The target is a bacterial histidine phosphatase family protein.

Target sequence: MLTYKIHILRHGLTQANLEGRYIGRSDPPLCEQGRAQIRELVAECEYPSVQHVYTSPLLRARQTAEMIYPSQEQEAVDKLRELDFGDFEGRTAAQLEHDEAFRAWIAAPPSARTPNGESGTDLLGRAVEALAYIFAQMMEQRMTDVAVVTHGTLIMNLLAAMGLPQRGLLRWNTQPGAGYTLLLTPQMWMRDRKFEVYGQIPFRCM

Starting nanobody (numbered sequentially along the chain): QVQLVESGGGLVQAEGSLRLSCLVSGDVQFEDDMGWYRQAPGKQREFVARIIFDEYIKYADSVRGRFTISKDNSKKTLYLQMGSLQPEDTAVYYCRLLLFRDYWGQGTQVTVSS

Modelled complex:
């Protein structure tokens, strides 16, 4: 049986990230600092060789994929989009400090829905569907290594729910341009809906 | 359960120094957007310093050159080295960790006497 590797990566920095703003459905590009950081990672570190690249349709993810895998064609997968933060989009926690809905959301369990946005359960559901689609494509086309360029909250929720070893949501955060290699087998997926978190990417950084 | 606990506050003479610490506890990877904020009596909470992904450091203009933010990832501790302290630096200082949500500490009081 083949072992399949999904190399899941978080997009690079945007200006909104540097300003501490919530971004989900919002579509800002990488900022210059974010581009510089990705160039440095590519120059000093090693990213895995892949046979195909899947991306979130959002610009920041597509731009990141172009910088890391410039010779690979990208396939956009809509369900790889970030959590929709709803009414909190584009605002900082400081700006929302006295907002009643924000205070309620902060006090609620991590799966709680934002006003006019998504819950963690909604995000996880569509992330699992995206992963199922990608894994089915890998098996059908005999691809052993693919890249998935997506978003921080999606990665955390997916790995917390399905990753081995089992860890809490916040343990699976990652830096911009970084991520994890996931190991999948048909048996593990079919039986348990699980994958192993093999290691961090990029690697061999100077 | 992520918790942030500040320490190192106290009473200090003008032109003195203090080092604040913020211990992060819980099952969390300590590499994200962290910072220090302060609130003086009767004023709004204001930004002091941020370190973003261990790489980008920002300071409020009022503290630039006098304060230094740093992290020790092995100890899960954020620091603020405060030098050349003035009475207007008197405030409760808060540690902040930004992941997909904000986490705040309870604050530590800094009082600078003239």
């Amino acid at each position: 049986m083949l072992t399949y590797k999904i190399h899941i990566l978080r997009h690079g920095l945007t200006q909104a990230n540097l300003e501490g703003r919530y971004i989900g459905r919002s579509d800002p590009p990488l900022c210059e600092q974010g581009r510089a950081q990705i160039r440095e990672l590519v120059a000093e570190c090693e990213y895995p060789s892949v046979q195909h690249v899947y991306t979130s349709p959002l610009l920041r993810a597509r731009q990141t994929a172009e910088m890391i895998y410039p010779s690979q064609e990208q396939e956009a997968v809509d369900k790889l989009r970030e959590l929709d933060f709803g009414d909190f989009e584009g605002r900082t926690a400081a700006q929302l400090e006295h907002d009643e809905a924000f205070r309620a959301w902060i006090a609620a369990p991590p799966s709680a829905r934002t006003p006019n946005g998504e819950s963690g359960t909604d995000l996880l559901g569509r992330a699992v569907e995206a992963l199922a689609y990608i894994f089915a494509q890998m098996m059908e086309q005999r691809m052993t290594d693919v890249a998935v360029v997506t978003h921080g909250t999606l990665i955390m929720n997916l790995l917390a729910a399905m990753g081995l070893p089992q860890r809490g949501l916040l343990r699976w955060n990652t830096q911009p341009g970084a991520g994890y290699t996931l190991l999948l087998t048909p048996q593990m997926w079919m039986r348990d809906r699980k994958f192993e978190v093999y290691g961090q990417i990029p690697f061999r950084c100077m | 359960q992520v918790q942030l606990v500040e320490s190192g506050g106290g009473l200090v003479q003008a032109e003195g120094s203090l080092r604040l610490s913020c211990l992060v506890s819980g099952d969390v990877q300590f590499e994200d957007d962290m910072g220090w904020y302060r609130q003086a009596p009767g004023k709004q909470r204001e930004f002091v310093a941020r370190i973003i992904f261990d790489e980008y450091i920002k300071y409020a203009d009022s503290v630039r050159g006098r304060f230094t933010i740093s992290k020790d990832n092995s100890k899960k501790t954020l620091y603020l080295q405060m030098g050349s302290l003035q009475p207007e630096d008197t405030a409760v200082y808060y540690c902040r960790l930004l992941l997909f949500r904000d986490y705040w500490g309870q604050g530590t009081q800094v009082t600078v006497s003239s």

All structures and binding outcomes here are computed predictions, and none comes from an experiment.

Problem: How does the starting nanobody fare with Glu31Gln, Asp32Glu and Asp33Leu in CDR1?

Solution: It ranks worse, so the start remains the baseline. Asp32 originally hydrogen bonds to target Asn173, Asp33 grazes target Asn17 and Gly20, and Glu31 has no steady partner. The mutant cannot be placed reliably, leaving the cause unclear.

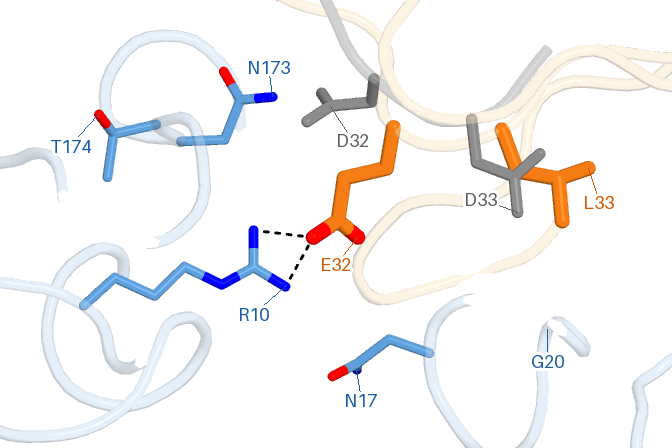
Asp32Glu and Asp33Leu near target Asn17, Gly20 and Asn173, with old side chains gray, new ones orange and target residues blue. These views use one predicted model apiece and draw its polar contacts as dashes; the text follows the consensus of the predictions, so the two can differ.

Problem: What follows from Phe30Tyr in CDR1 and Glu55Val in CDR2?

Solution: Computed binding goes up sharply, making this the baseline. Phe30 had no stable contact, whereas Tyr30 lies against target Thr174 and Gln175, its backbone hydrogen bonding to Asn173. Val55 removes a negative charge near target Glu40, plausibly easing repulsion. Either mutation, or both, could be responsible.

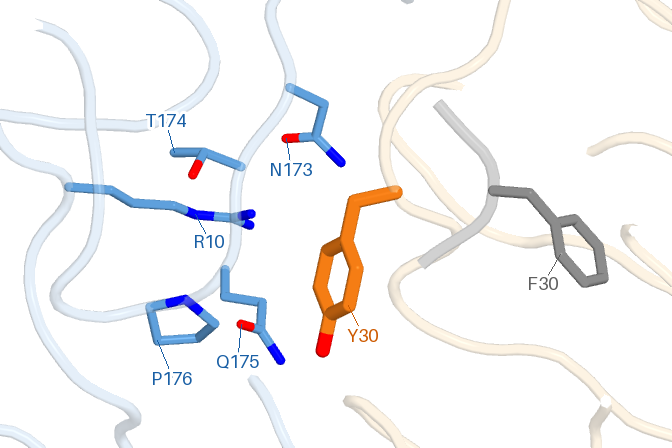
Phe30Tyr beside target Asn173, Thr174 and Gln175.

Problem: How do Tyr30Val in CDR1 and Ile52Val in CDR2 compare with this baseline?

Solution: The design ranks worse and is dropped. Val30 keeps none of the tyrosine's contacts, and Val52 only brushes target Leu18, where isoleucine packed. Both smaller side chains cover less surface, which may outweigh new hydrogen bonds from binder Gln29.

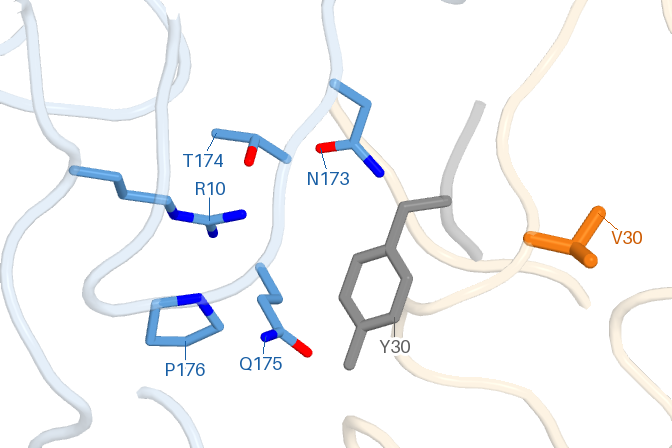
Tyr30Val beside target Asn173, Thr174 and Gln175.

Problem: What happens with Asp32Ser in CDR1 and Asp102Ile in CDR3?

Solution: Computed binding goes down, and the baseline stays. Ile102 settles against target Ala93 and Phe102, improving on the aspartate's marginal contacts. However, Ser32 loses the baseline's salt bridge to target Arg10 and hydrogen bond to Asn173, the likelier source of the decline.

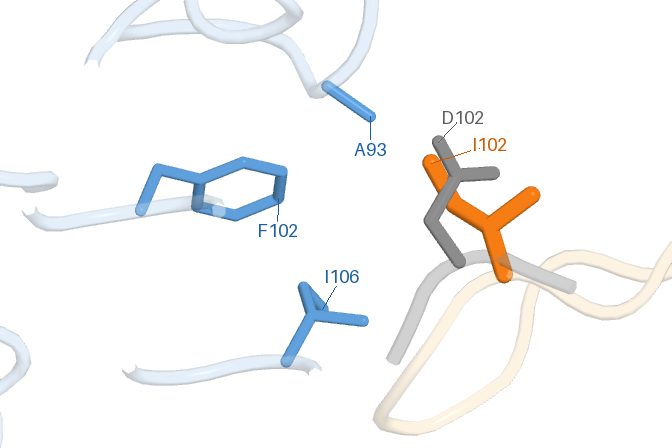
Asp102Ile near target Ala93, Phe102 and Ile106.

Problem: What does Asp54Gln in CDR2 do alone?

Solution: It ranks worse and is not kept. Asp54 only skims target Gln175, and Gln54 has no lasting contact. The cost may be indirect, since binder Asp32 trades its bonds to target Arg10 and Asn173 for one to Gln175.

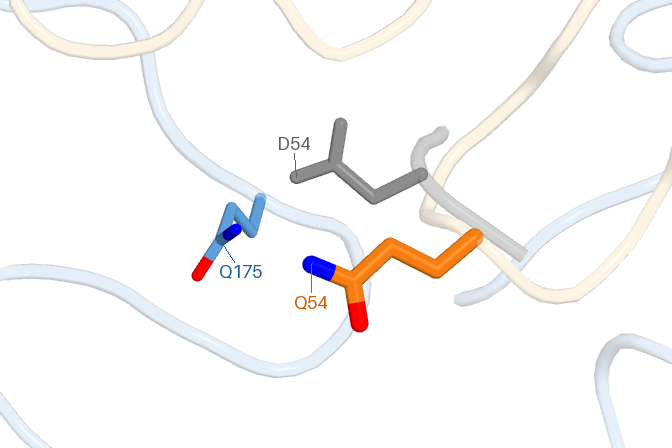
Asp54Gln near target Gln175.

Problem: How does CDR3 respond to Phe100Thr and Arg101Val?

Solution: Computed binding goes down steeply, so both are discarded. Phe100 sat among target Leu83, Phe85, Trp105, Pro110 and Thr153, while Arg101 hydrogen bonded to the backbone of target Trp105, Ile106, Ala108 and Pro109. Short, branched replacements probably cannot reach as far, though no dependable pose emerges to confirm this.

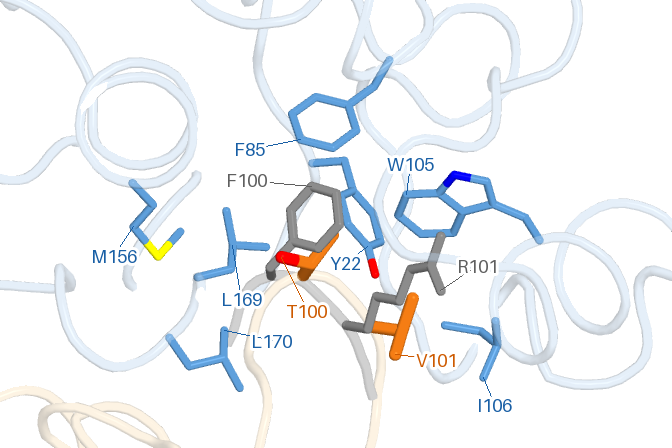
Phe100Thr and Arg101Val, overlaid on the earlier pose, near target Phe85, Trp105 and Ile106.

Problem: What is the effect of Leu99Ile in CDR3?

Solution: The design ranks better and becomes the baseline. Ile99 keeps the leucine's packing on target Leu170 and adds Met156. Its different branching seems to fit this hydrophobic patch more closely, even though binder Arg101 loses its hydrogen bond to target Ile106.

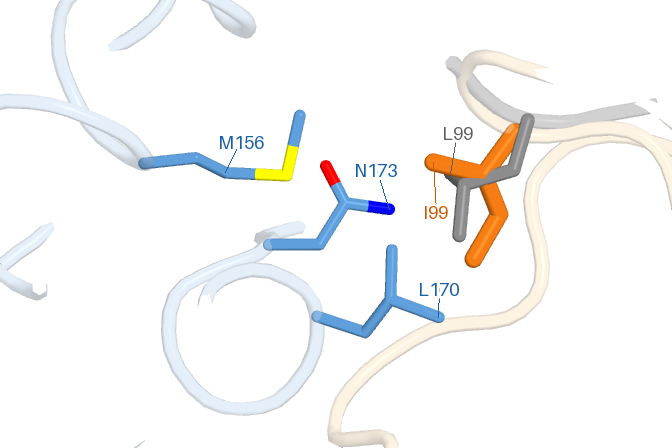
Leu99Ile beside target Met156 and Leu170.

Problem: How does Arg101Ser in CDR3 fare?

Solution: It ranks far worse, and arginine stays. Arg101 rests on target Trp105, Ile106 and Pro110 while donating hydrogen bonds to the nearby backbone. Serine is presumably too short for either role, and this mutation alone leaves the pose uncertain.

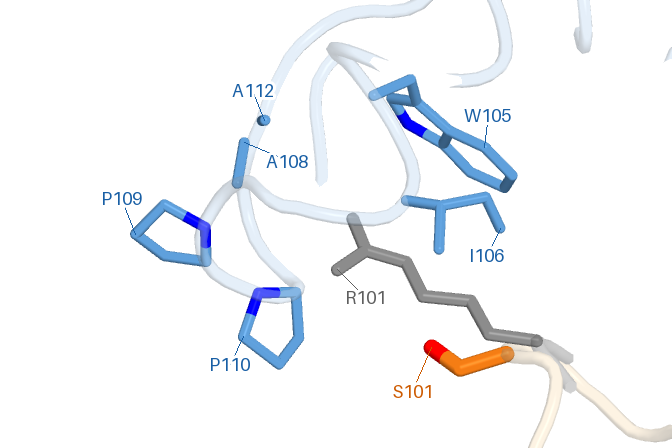
Arg101Ser, overlaid on the earlier pose, near target Trp105, Ala108 and Pro109.

Problem: What comes of Tyr30Gln and Asp32Val in CDR1 with Arg101His in CDR3?

Solution: Computed binding goes down a long way, leaving the baseline unchanged. Gln30 loses the tyrosine's contacts, and Val32 forfeits the bonds to target Arg10 and Asn173. His101 still leans on target Trp105 and Ile106 but makes no backbone hydrogen bonds. Any of these losses could contribute.

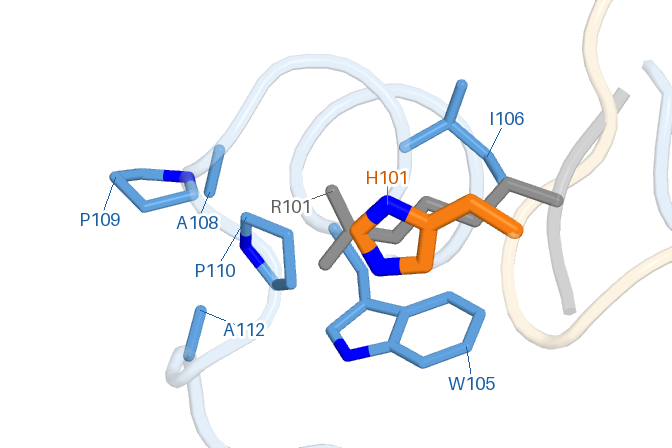
Arg101His beside target Trp105, Ile106 and Pro110.

Problem: Where does Phe100Leu in CDR3 rank?

Solution: It ranks better and is carried forward. Leu100 preserves the backbone hydrogen bond to target Tyr22 and the packing on Phe85, but gives up Trp105 in this model. Binder Arg101 regains its bond to target Ile106 while leaving Pro110. A smaller hydrophobic residue may let the loop settle, though the contacts do not clearly explain the gain.

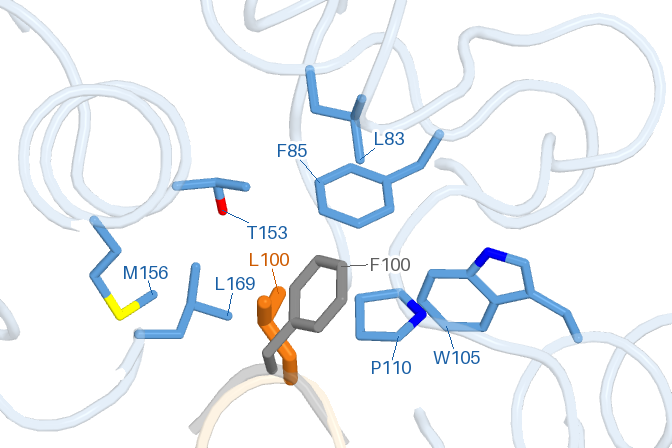
Phe100Leu among target Phe85, Trp105 and Thr153.

Problem: What do Phe53Leu in CDR2 and Arg101Tyr in CDR3 produce?

Solution: The pair ranks far worse and is set aside. Leu53 retains the phenylalanine's contacts with target Leu13, Asn17 and Pro176. Tyr101 packs against target Trp105 and Ile106 but lacks arginine's hydrogen bonds to the target backbone, suggesting that bulk alone is insufficient there.

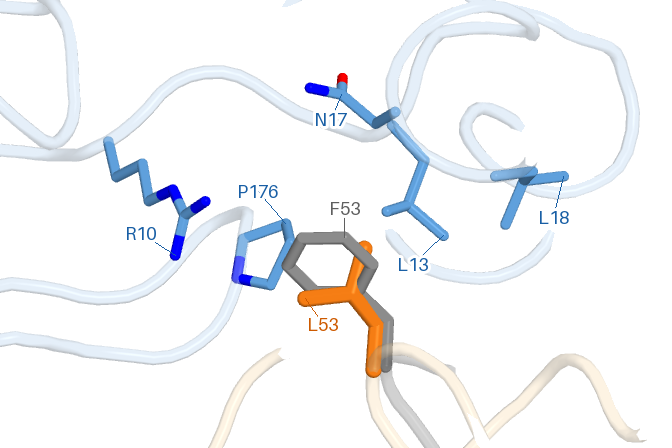
Phe53Leu beside target Leu13, Asn17 and Pro176.

Problem: What does Asp32Val in CDR1 do by itself?

Solution: Computed binding goes down heavily, so Asp32 is retained. Valine can neither pair with the positive charge of target Arg10 nor hydrogen bond through its side chain to Asn173. New bonds from binder Arg50 to the target backbone apparently cannot compensate.

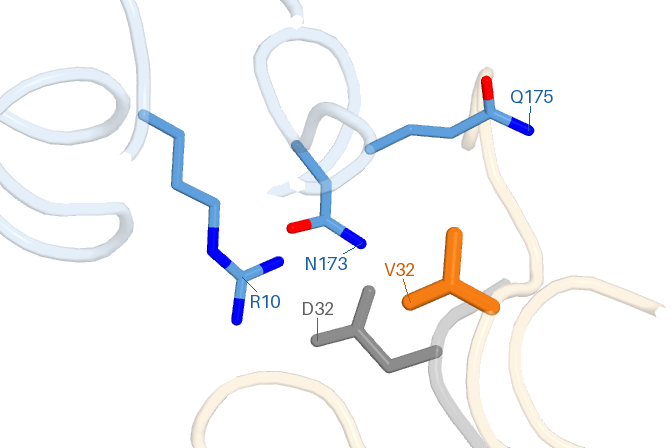
Asp32Val near target Arg10, Asn173 and Gln175.

Problem: How do Val28His and Asp32Leu in CDR1 perform together?

Solution: This design ranks far worse, and the baseline holds. His28 touches target Leu170 just as valine did. Leu32 packs on target Asn173 without the aspartate's polar bonds, and binder Tyr30 loses its hold on target Asn173 and Thr174. Packing again seems a poor substitute for charge pairing.

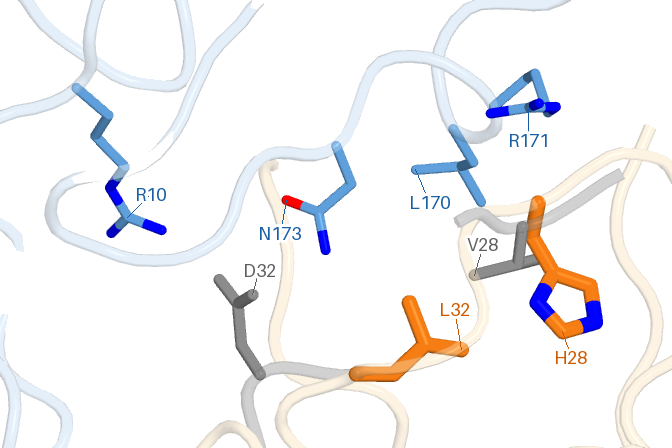
Asp32Leu and Val28His near target Arg10, Leu170 and Asn173.

Problem: What results from Ile52Val and Phe53Tyr in CDR2 with Asp102Ile in CDR3?

Solution: Computed binding goes up, giving a new baseline. Val52 maintains the packing on target Leu18. Tyr53 keeps the phenylalanine's contacts and adds a hydrogen bond to target Arg10, presumably through its hydroxyl. Ile102 packs on target Ala93 and Phe102, where aspartate had no steady contact. The individual contributions cannot be separated.

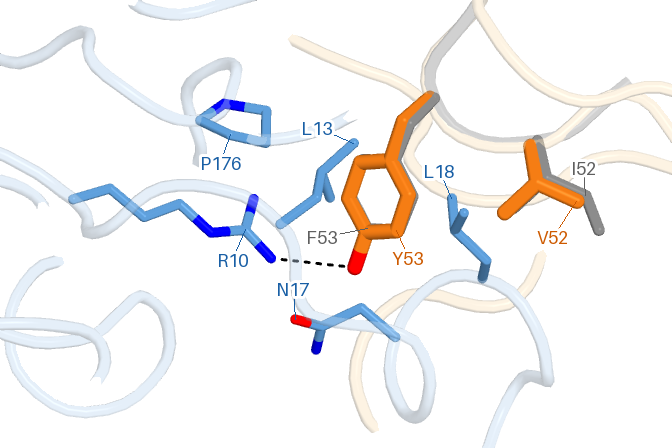
Phe53Tyr and Ile52Val near target Arg10, Leu13 and Leu18.

Problem: How do Tyr30Arg and Asp32Ala in CDR1 fare with Arg50Trp in CDR2?

Solution: The combination ranks far worse and is not adopted. Arg30 keeps the backbone bond to target Asn173 but loses the packing on Thr174, Gln175 and Pro176. Ala32 cannot form the salt bridge to target Arg10. Trp50 swaps a hydrogen bond to target Leu18 for packing on Glu19 and Gly20. Losing Asp32 is a likely contributor, given its other variants.

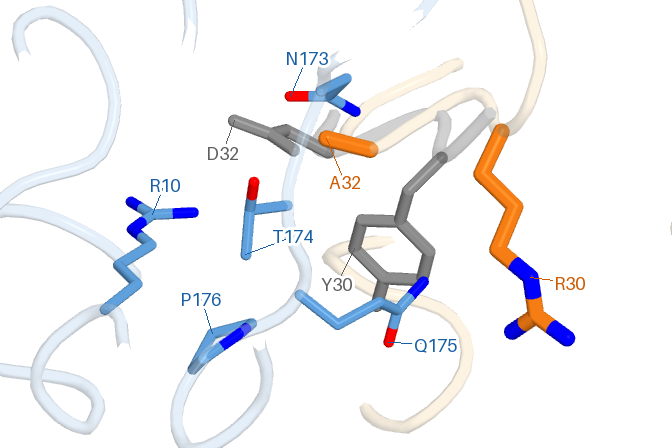
Tyr30Arg and Asp32Ala near target Arg10, Asn173 and Pro176.

The best design carries Phe30Tyr, Ile52Val, Phe53Tyr, Glu55Val, Leu99Ile, Phe100Leu and Asp102Ile. It ranks far better than the start, with a confidently predicted interface.

Final sequence: QVQLVESGGGLVQAEGSLRLSCLVSGDVQYEDDMGWYRQAPGKQREFVARIVYDVYIKYADSVRGRFTISKDNSKKTLYLQMGSLQPEDTAVYYCRLLILRIYWGQGTQVTVSS

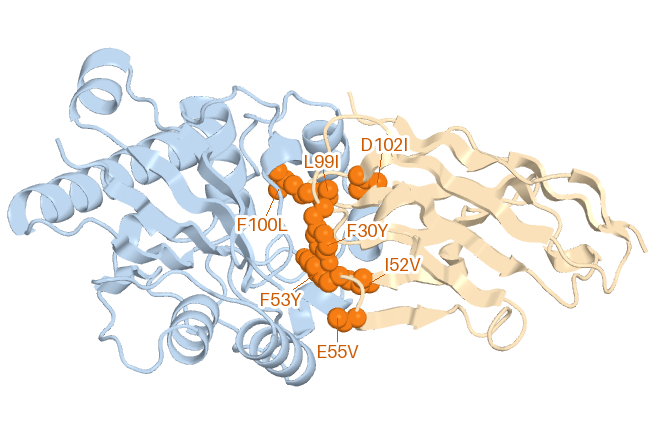
The final complex, target pale blue and binder pale orange, with side chains that differ from the start as orange spheres.

The predictions favor two polar anchors on the binder: Asp32, pairing with target Arg10 and Asn173, and Arg101, hydrogen bonding to the target backbone at Trp105, Ala108 and Pro109. Every design replacing either ranks worse. Beside Arg101, they favor aliphatic side chains, with Ile99 against target Met156 and Leu170, and Leu100 against target Phe85.

Less certainly, because these mutations come in groups, they favor Tyr30 along target Thr174 to Pro176, Tyr53 reaching target Arg10, and Ile102 on target Ala93 and Phe102. They argue against glutamine at binder position 54, against trading either anchor's polar bonds for packing, and probably against a negative charge at binder position 55, near target Glu40.